Mutations in a minibinder against ribosome-binding factor A

The starting design was an 89-residue minibinder that laid two helices against ribosome-binding factor A from the Parcubacteria group. All structures and binding effects described here were computed, and none was measured.

Target sequence: MKTTKAEKMREAIRHAAAEFMAEASNRTSLVTVTNVHLAKRGDSATVLITVFPDDKEKEALEFASRQGGALRDFISKRISLQRVPYISFALDVGEKNRQKLDELSNS

Starting design: QRSREIFRKYLEQLNLMEEFVERMKKSGMSKEELRRQIRRLYRHFKRFKQSFLEIIEEFEEGEHEEEKEEVISRFQSLKKDFKRLIKLS

This is the structural model for those sequences.
């Protein structure tokens, strides 16, 4: 399958977000960027994250969301865009479901 | 240097994972709960390892070889610990 312009943009945002979040990490939780969902029109992107431990998910998501402007600035330096997409964060439910399935398979 | 900061940050994340492992071992949780939490942490570990490998692919061959080897060695050591803890049940 050929890589589209949208797919290249999605991957570039994922890569930049992962690097950004690694630098912004704190000592109370581990935050991993797992995927990015780019809106069909390219005007917004949702950065999906997972958090360890589970009881730090809300705090980590709130922290990441406060970094949205800084992340957009970081991305704008790496990607030449006519308009920088709006960045939001969400927990990666698909990754949590895979973790749960793995636990059931190994128990 | 920016590349040195990247290596430092990944070493810090590995240290944090080791701290979480030690805290969980000392927490008094059951062996079953410990294994479950170790499996969850191991999924994060694999993601960090993959992210690190992607970043160092952008470096020129031979560039920062000692720093790469240090971080890779730390990933391998911790992986052995995770696998041992998951099997002890």
């Amino acid at each position: 399958m050929k890589t589209t312009k949208a797919e290249k943009m999605r991957e570039a945002i994922r890569h930049a977000a992962a690097e950004f979040m690694a630098e912004a990490s704190n000592r109370t939780s581990l935050v991993t960027v797992t995927n990015v969902h780019l809106a069909k029109r390219g005007d917004s992107a949702t950065v999906l994250i997972t958090v360890f431990p589970d009881d730090k998910e809300k705090e980590a998501l709130e922290f990441a969301s406060r970094q949205g402007g800084a992340l957009r600035d970081f991305i704008s330096k790496r990607i030449s865009l006519q308009r920088v997409p709006y960045i939001s964060f969400a927990l990666d439910v698909g990754e949590k479901n895979r973790q749960k399935l793995d636990e059931l398979s190994n128990s | 240097q920016r590349s040195r900061e990247i290596f430092r940050k990944y070493l810090e994340q590995l240290n944090l994972m080791e701290e979480f492992v030690e805290r969980m071992k000392k927490s008094g949780m059951s062996k079953e709960e410990l294994r479950r939490q170790i499996r969850r942490l191991y999924r994060h570990f694999k993601r960090f390892k993959q992210s690190f490998l992607e970043i160092i692919e952008e470096f020129e061959e031979g560039e920062h070889e000692e720093e790469k080897e240090e971080v890779i060695s730390r990933f391998q050591s911790l992986k052995k610990d995770f696998k041992r803890l998951i099997k002890l049940s």

On the binder's first helix, Leu16, Met17 and Phe20 covered target Leu30, with Phe20 also reaching Phe52 and Pro53, while Arg2 paired with target Glu19. On the second, His44 and Arg47 lay across the target's strands around Thr32, and Arg40 and Arg43 met the acidic target residues Asp54, Glu95, Asp102 and Glu103. Each mutant was compared with the parent sequence, meaning the best design up to that point.

1. Leu16→Phe, Gln37→Tyr, Arg39→Asn and Ser in place of His44 (His44→Ser) together amounted to a large downgrade in predicted binding. Leu16 had rested on target Arg27 and Leu30, and His44 had hydrogen-bonded to target Thr32. No reliable complex emerged, so the cause could not be traced.

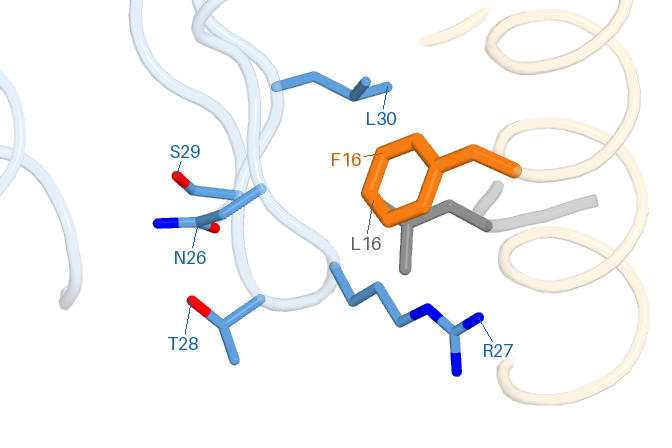
Leu16→Phe beside target residues Asn26 to Leu30, with the old side chain in gray, the new one in orange and the target in blue. Only one of the repeated predictions is pictured each time, with dashes for its possible hydrogen bonds; the text goes by what most predictions agree on, which may be fewer bonds.

2. For the mutant with Lys9→Arg, Arg43→Thr, Arg47→Glu and Phe48→Trp, modelled binding was weaker than the parent's. Thr43 gave up the salt bridges to target Glu95 and Asp102, and Glu47 lost another to Glu95. Removing positive charge opposite this acidic surface plausibly contributed, although Trp48 also found no steady partner.

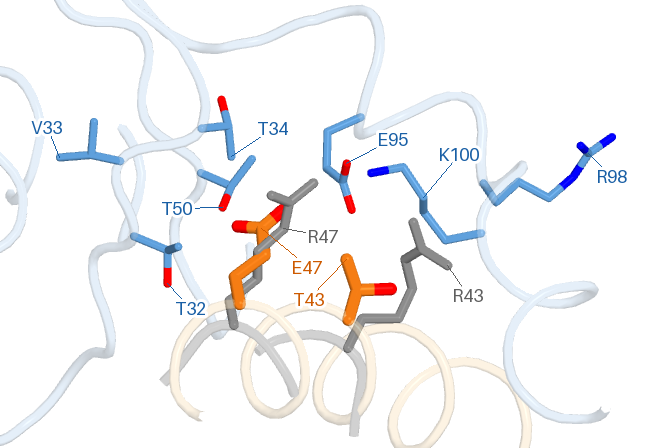
Arg47→Glu and Arg43→Thr with target Thr32, Thr34, Glu95 and Arg98.

3. The mutant carrying Met17→Trp, Arg36→Asp, Arg39→Thr and Glu58→Leu was predicted to bind far less avidly. Trp17 still lay on target Leu30, but the other replacements abandoned target Glu103, Asn106 and His15, respectively. The binder's His44 also lost its hydrogen bond to target Thr32.

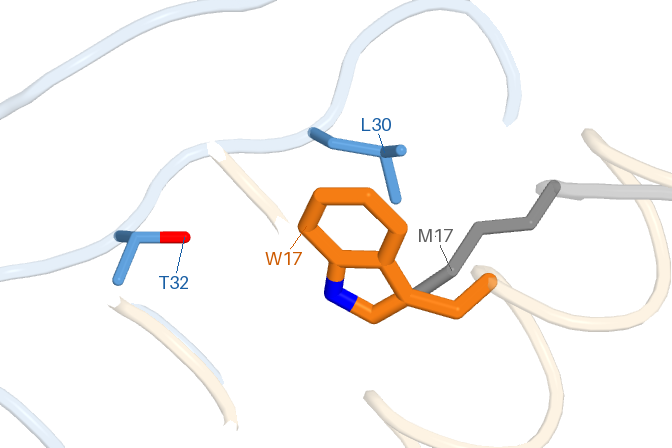
Met17→Trp near target Leu30 and Thr32.

4. Phe20→Asp was classed as strongly affinity-reducing in the prediction, and the binder could no longer be placed with confidence. The ring had covered target Leu30, Phe52 and Pro53. A short, charged side chain presumably could neither fill that nonpolar patch nor repay the cost of shedding its water.

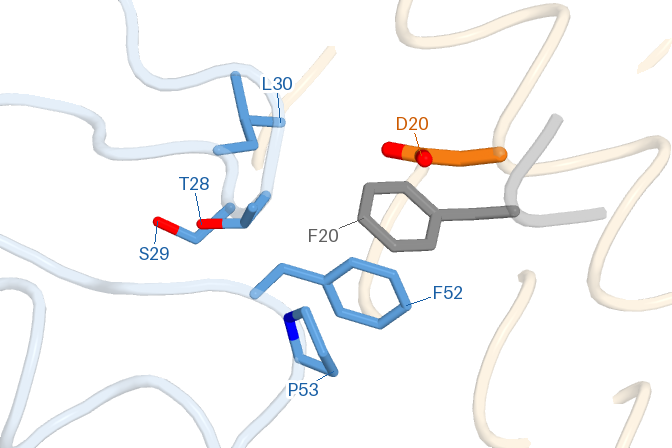
Phe20→Asp with target Leu30, Phe52 and Pro53.

5. Phe20→Tyr tightened the binder's predicted hold. The ring stayed on target Phe52 and Pro53, and the residue gained a hydrogen bond to the backbone of target Thr28. Tyrosine probably suited the site because its hydroxyl could reach a polar loop at the edge of a hydrophobic patch. This mutant became the parent sequence.

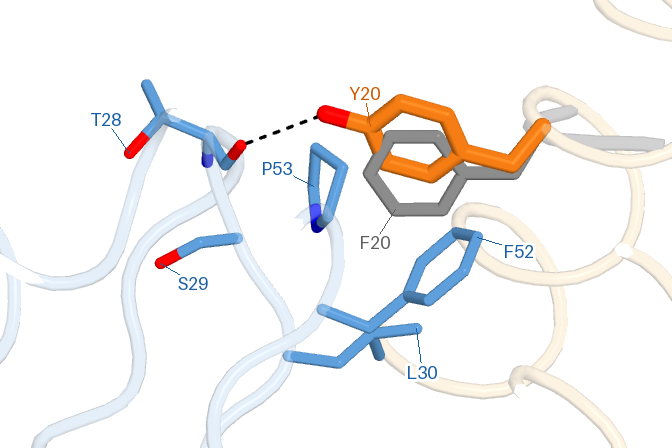
Phe20→Tyr with target Thr28, Phe52 and Pro53.

6. In silico, Ser3→Pro, Gln13→Arg, Arg39→Glu and Phe48→Tyr lowered affinity. Arg13 exchanged a hydrogen bond to target Ser25 for one to the Ala24 backbone, and Tyr48 bonded to the backbone of target Val31. However, the binder's Arg40 and Arg43 lost their salt bridges to target Glu103 and Glu95. Proline may also have disturbed the start of the first helix.

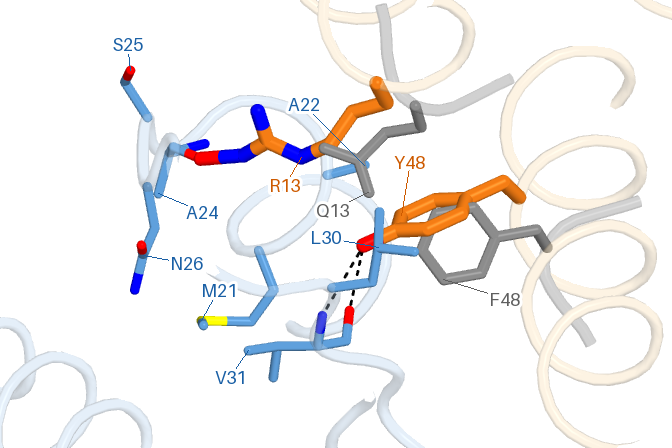
Gln13→Arg and Phe48→Tyr with target Ala22, Ala24, Ser25 and Val31.

7. Lys9→Arg, Arg35→Lys, Leu41→Trp and His44→Leu represented a severe downgrade in computed binding, with no dependable placement of the binder. Leucine could not reproduce the hydrogen bond from His44 to target Thr32, and tryptophan may have crowded target Phe52, where Leu41 had sat. Neither explanation was tested alone.

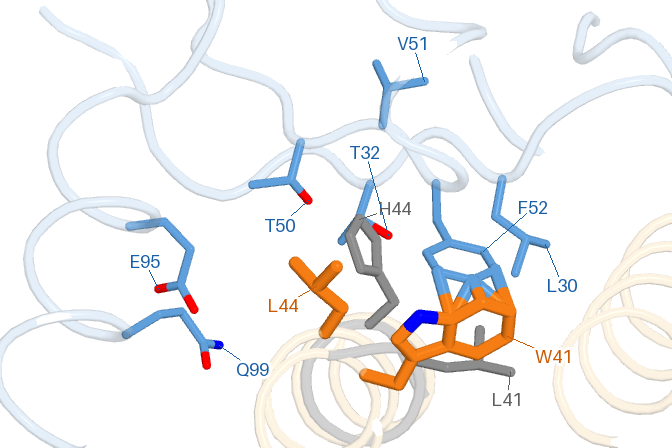
His44→Leu and Leu41→Trp near target Thr32, Thr50 and Phe52.

8. With Arg8→Tyr, Arg39→Glu, Arg40→Ser and Glu58→Val, predicted binding was much weaker than the parent's. Ser40 hydrogen-bonded to target Asp54 but could not replace the salt bridges to Asp54 and Glu103, and Val58 lost target His15. The binder shifted, and its first helix gave up contacts with target Ala22, Glu23 and Leu30.

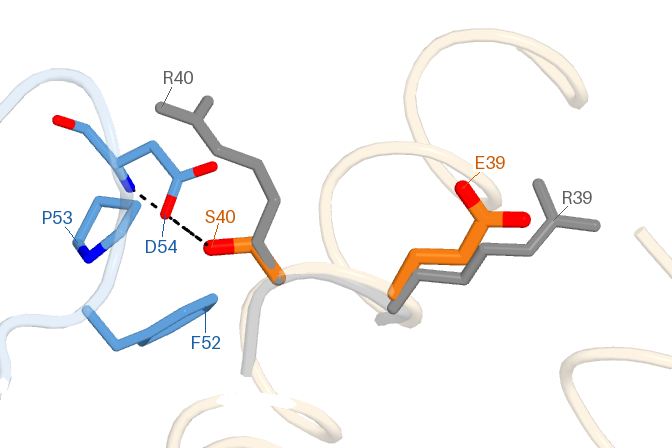
Arg40→Ser and Arg39→Glu near target Phe52, Pro53 and Asp54, with the old binder laid onto the new pose.

9. The combination of Ile6→Tyr, Gln13→Asn, His44→Glu and Glu58→Thr was expected to bind less avidly. Asn13 preserved the contacts of glutamine. Glu44 hydrogen-bonded to target Thr32 and Thr50 but lost the ring's packing on the strands, while Thr58 only grazed target His15. The new bond may not have paid for placing a charge within the interface.

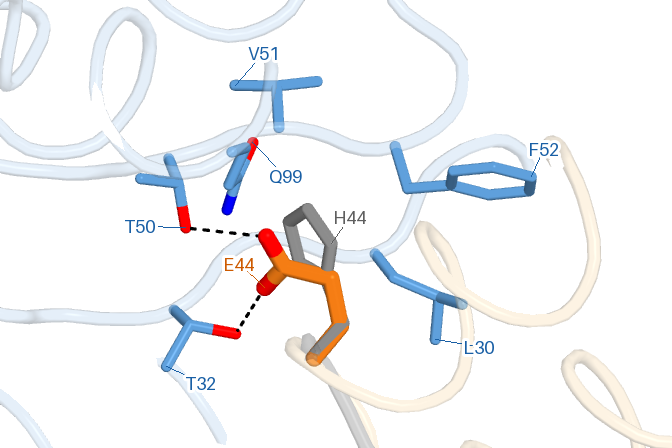
His44→Glu with target Thr32, Thr50, Val51 and Phe52.

10. Lys9→Thr, Gln13→His, Leu16→His and Tyr20→Phe formed a strongly affinity-reducing set in the calculation. Phe20 lost the bond to the target Thr28 backbone, His16 retained little of leucine's contact with the loop, and His13 turned to target Thr32 as the binder moved. Several anchors on one target loop had been lost together.

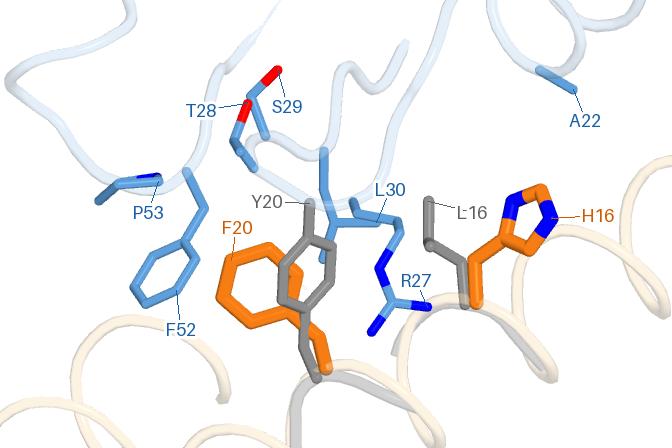
Tyr20→Phe and Leu16→His near target Arg27 to Leu30, Phe52 and Pro53, with the old binder laid onto the new pose.

11. Arg2→Gly, Gln37→Met, Arg43→Leu and Ser51→Leu greatly loosened the modelled hold. Met37 gained packing on target Phe52, and Leu51 on target Ala18 and Val33. These nonpolar contacts apparently did not offset the loss of salt bridges from Arg2 to target Glu19 and from Arg43 to target Glu95 and Asp102.

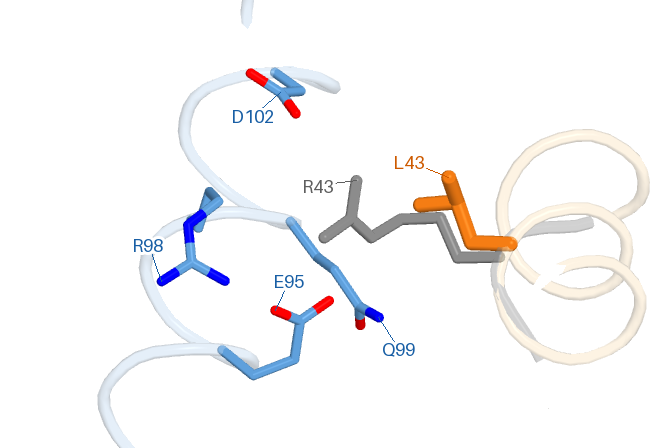
Arg43→Leu with target Glu95, Arg98, Gln99 and Asp102.

12. By computation, Arg40→Lys, His44→Gln, Arg47→Thr and Ser51→Asn raised affinity. Lys40 kept the salt bridge to target Asp54, and Gln44 kept the bond to target Thr32 while adding one to the Leu30 backbone. Thr47 still packed on target Thr32 and Thr34, giving up a bridge to Glu95 but also an unfavorable proximity to Arg98. Asn51 hydrogen-bonded to target Arg14 and the Val33 backbone. Amides both donate and accept hydrogen bonds, which may suit exposed backbone, though no mutation could be credited alone. All four passed into the parent sequence.

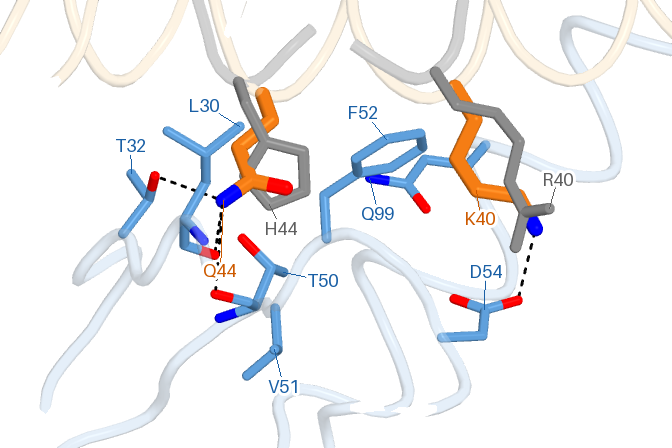
His44→Gln and Arg40→Lys with target Leu30, Thr32, Thr50 and Asp54.

13. Arg2→Tyr, Met24→Leu, Gln44→Asn and Thr47→Ile were a major downgrade to predicted binding. Leu24 and Ile47 kept the earlier packing, but Tyr2 lost the salt bridge to target Glu19. The shorter Asn44 bonded to target Thr50 and no longer to Leu30 or Thr32, suggesting that reach mattered as well as chemistry.

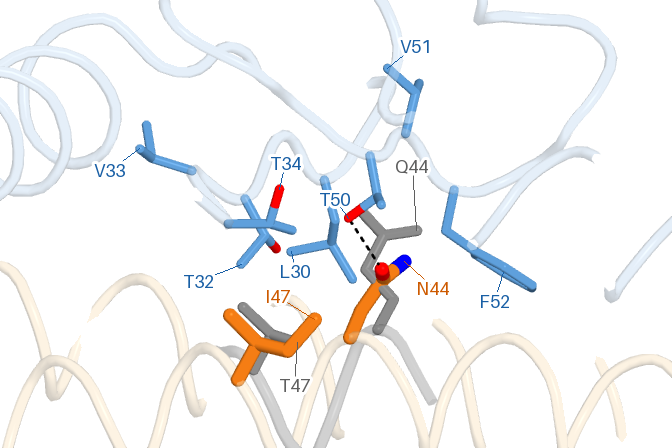
Gln44→Asn and Thr47→Ile with target Leu30, Thr32, Thr34 and Thr50.

14. When Arg2→Tyr was assessed alone, computed binding was weaker than the parent's. Tyrosine lay against target Glu19 without pairing with its charge, so the salt bridge appeared to be worth the nearby repulsion from target Arg78. The loss was smaller than in the preceding mutant, implicating the other mutations there too.

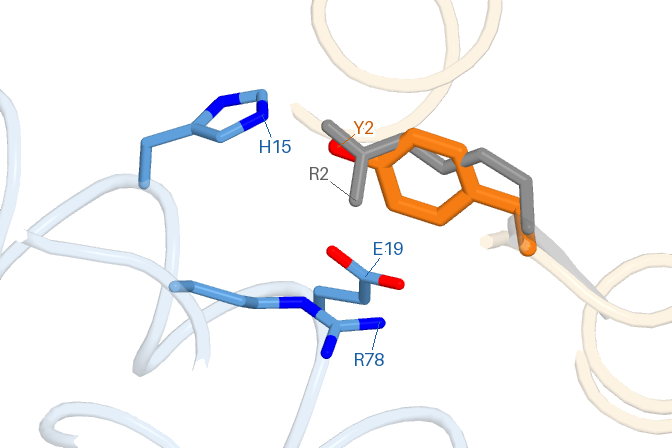
Arg2→Tyr with target His15, Glu19 and Arg78.

15. The Leu16→Arg mutant was likely, on the modelling, to bind less avidly. Arginine kept target Leu30 and hydrogen-bonded to Ser25, but left Arg27 and Ser29. The binder's Lys9 and Gln13 also lost their bonds to this loop's backbone, which a compact nonpolar residue may have helped to seat.

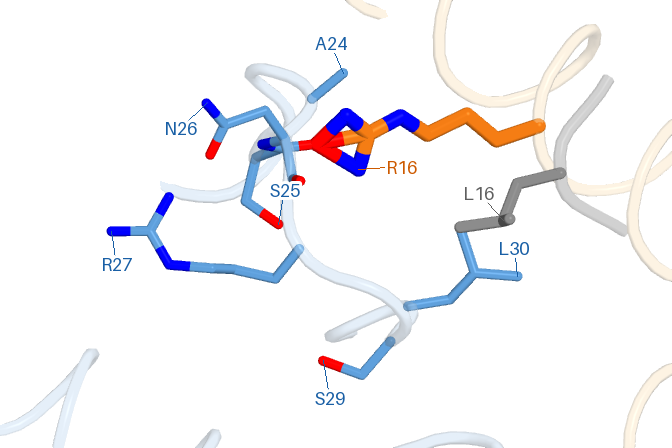
Leu16→Arg with target Ser25, Arg27, Ser29 and Leu30.

16. Tyr20→Glu fell into the strongly affinity-reducing class of predictions. Glutamate still touched target Phe52 but lost Pro53 and the bond to the Thr28 backbone. As with aspartate, a carboxylate seemed a poor substitute for a ring on this patch.

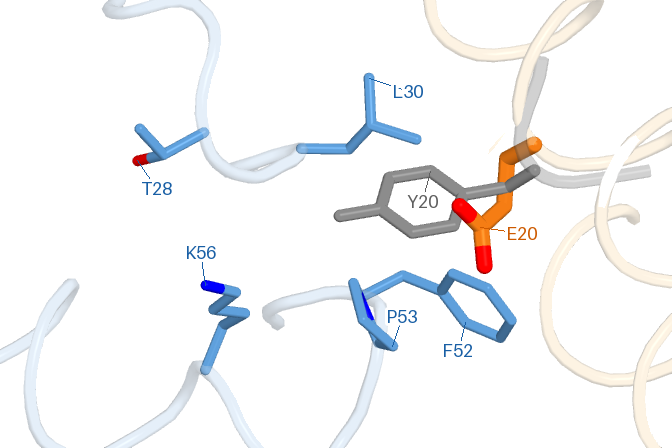
Tyr20→Glu with target Thr28, Phe52 and Pro53.

17. Leu16→Gln loosened the predicted hold. Glutamine packed on target Arg27 and Leu30 and bonded to the Arg27 backbone, yet it lost Ser29, and the binder's Gln13 again released the target Asn26 backbone. An added hydrogen bond seemed not to compensate for leucine's fit.

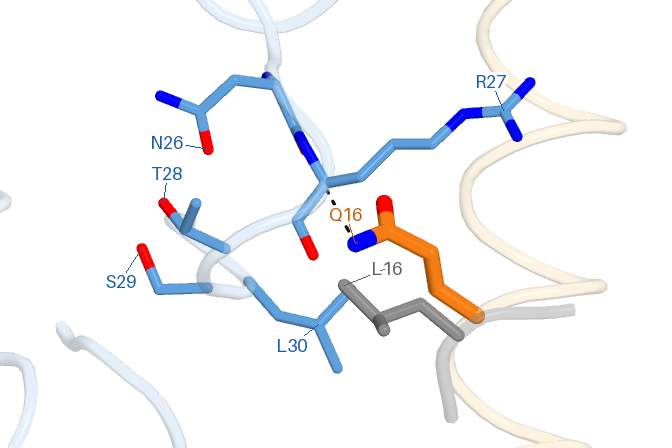
Leu16→Gln with target Asn26, Arg27, Ser29 and Leu30.

18. In silico, Glu5→Arg, Ile6→Leu, Asn15→Asp and Glu58→Asp increased affinity. Arg5 gained a hydrogen bond to the backbone of target Glu23, Leu6 packed on target Glu19 and Glu23, and Asp15 just brushed target Arg27. Asp58 kept its bond to target His15 but lost a salt bridge to Arg78. Better charge matching along the first helix may have helped, though individual contributions were unresolved. This became the parent sequence.

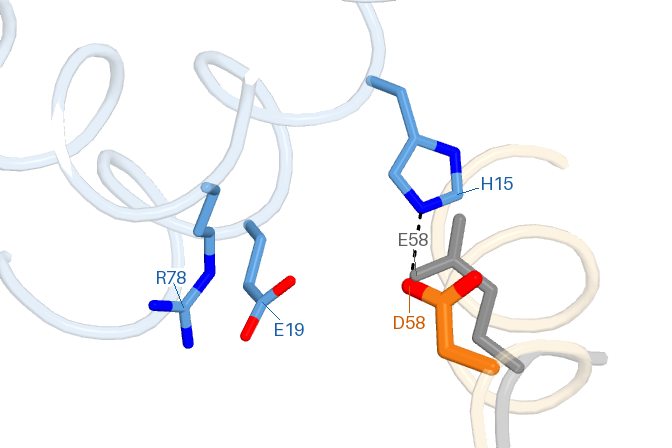
Glu58→Asp with target His15, Glu19 and Arg78.

19. Leu6→Met, Tyr10→Asn, Glu12→Ala and Arg39→Asp made for a large downgrade in modelled binding. Met6 preserved leucine's contacts, but Asn10 scarcely reached target Ala22, which tyrosine had covered, and Ala12 lost a backbone-mediated bond to target Arg27. The binder's Lys9 and Gln13 also released the backbone of target Ser25 and Asn26.

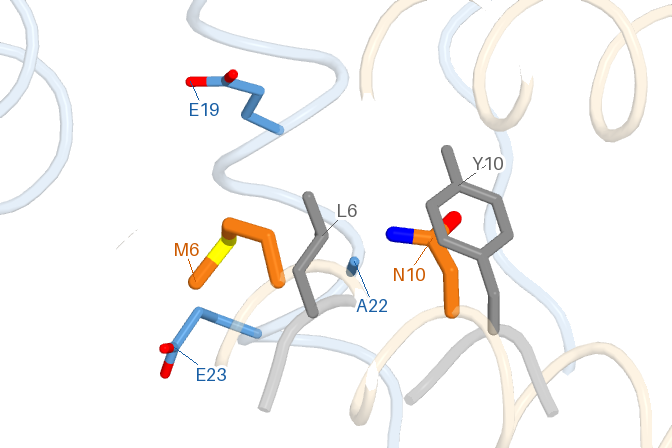
Leu6→Met and Tyr10→Asn with target Glu19, Ala22 and Glu23.

The best design was mutant 18, which also retained the mutations of mutants 5 and 12. It had a confidently modelled interface and was predicted to bind far better than the starting design.

Final sequence: QRSRRLFRKYLEQLDLMEEYVERMKKSGMSKEELRRQIRKLYRQFKTFKQNFLEIIEDFEEGEHEEEKEEVISRFQSLKKDFKRLIKLS

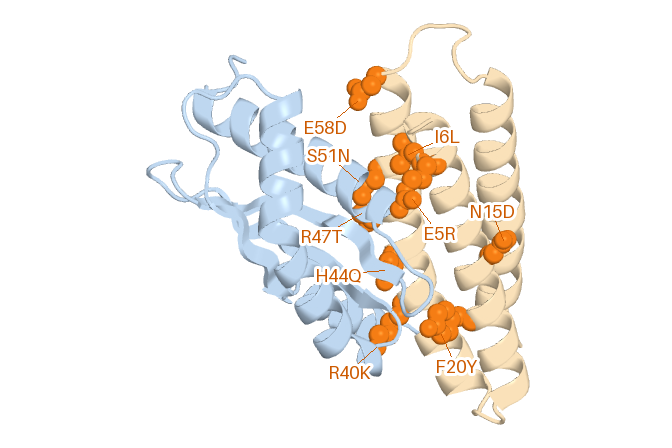
The final complex, with the target in pale blue, the binder in pale orange and side chains that differ from the start as orange spheres.

The predictions most clearly favored three binder residues tested through single mutations: Tyr20, with a ring for target Leu30, Phe52 and Pro53 and a hydroxyl for the Thr28 backbone; nonpolar Leu16 against the target's Arg27–Leu30 loop; and basic Arg2 opposite target Glu19. Combined mutations gave more tentative support to the amides Gln44 and Asn51 along the target's strands, positive charges at binder positions 40 and 43 facing target Asp54, Glu95 and Asp102, and a carboxylate at position 58 for target His15. The predictions disfavored acids at position 20, polar replacements at 16, and losing the salt bridge at 2. More tentatively, they argued against short or nonpolar residues at 44 and against weakening the first helix's hydrogen bonds to the target loop.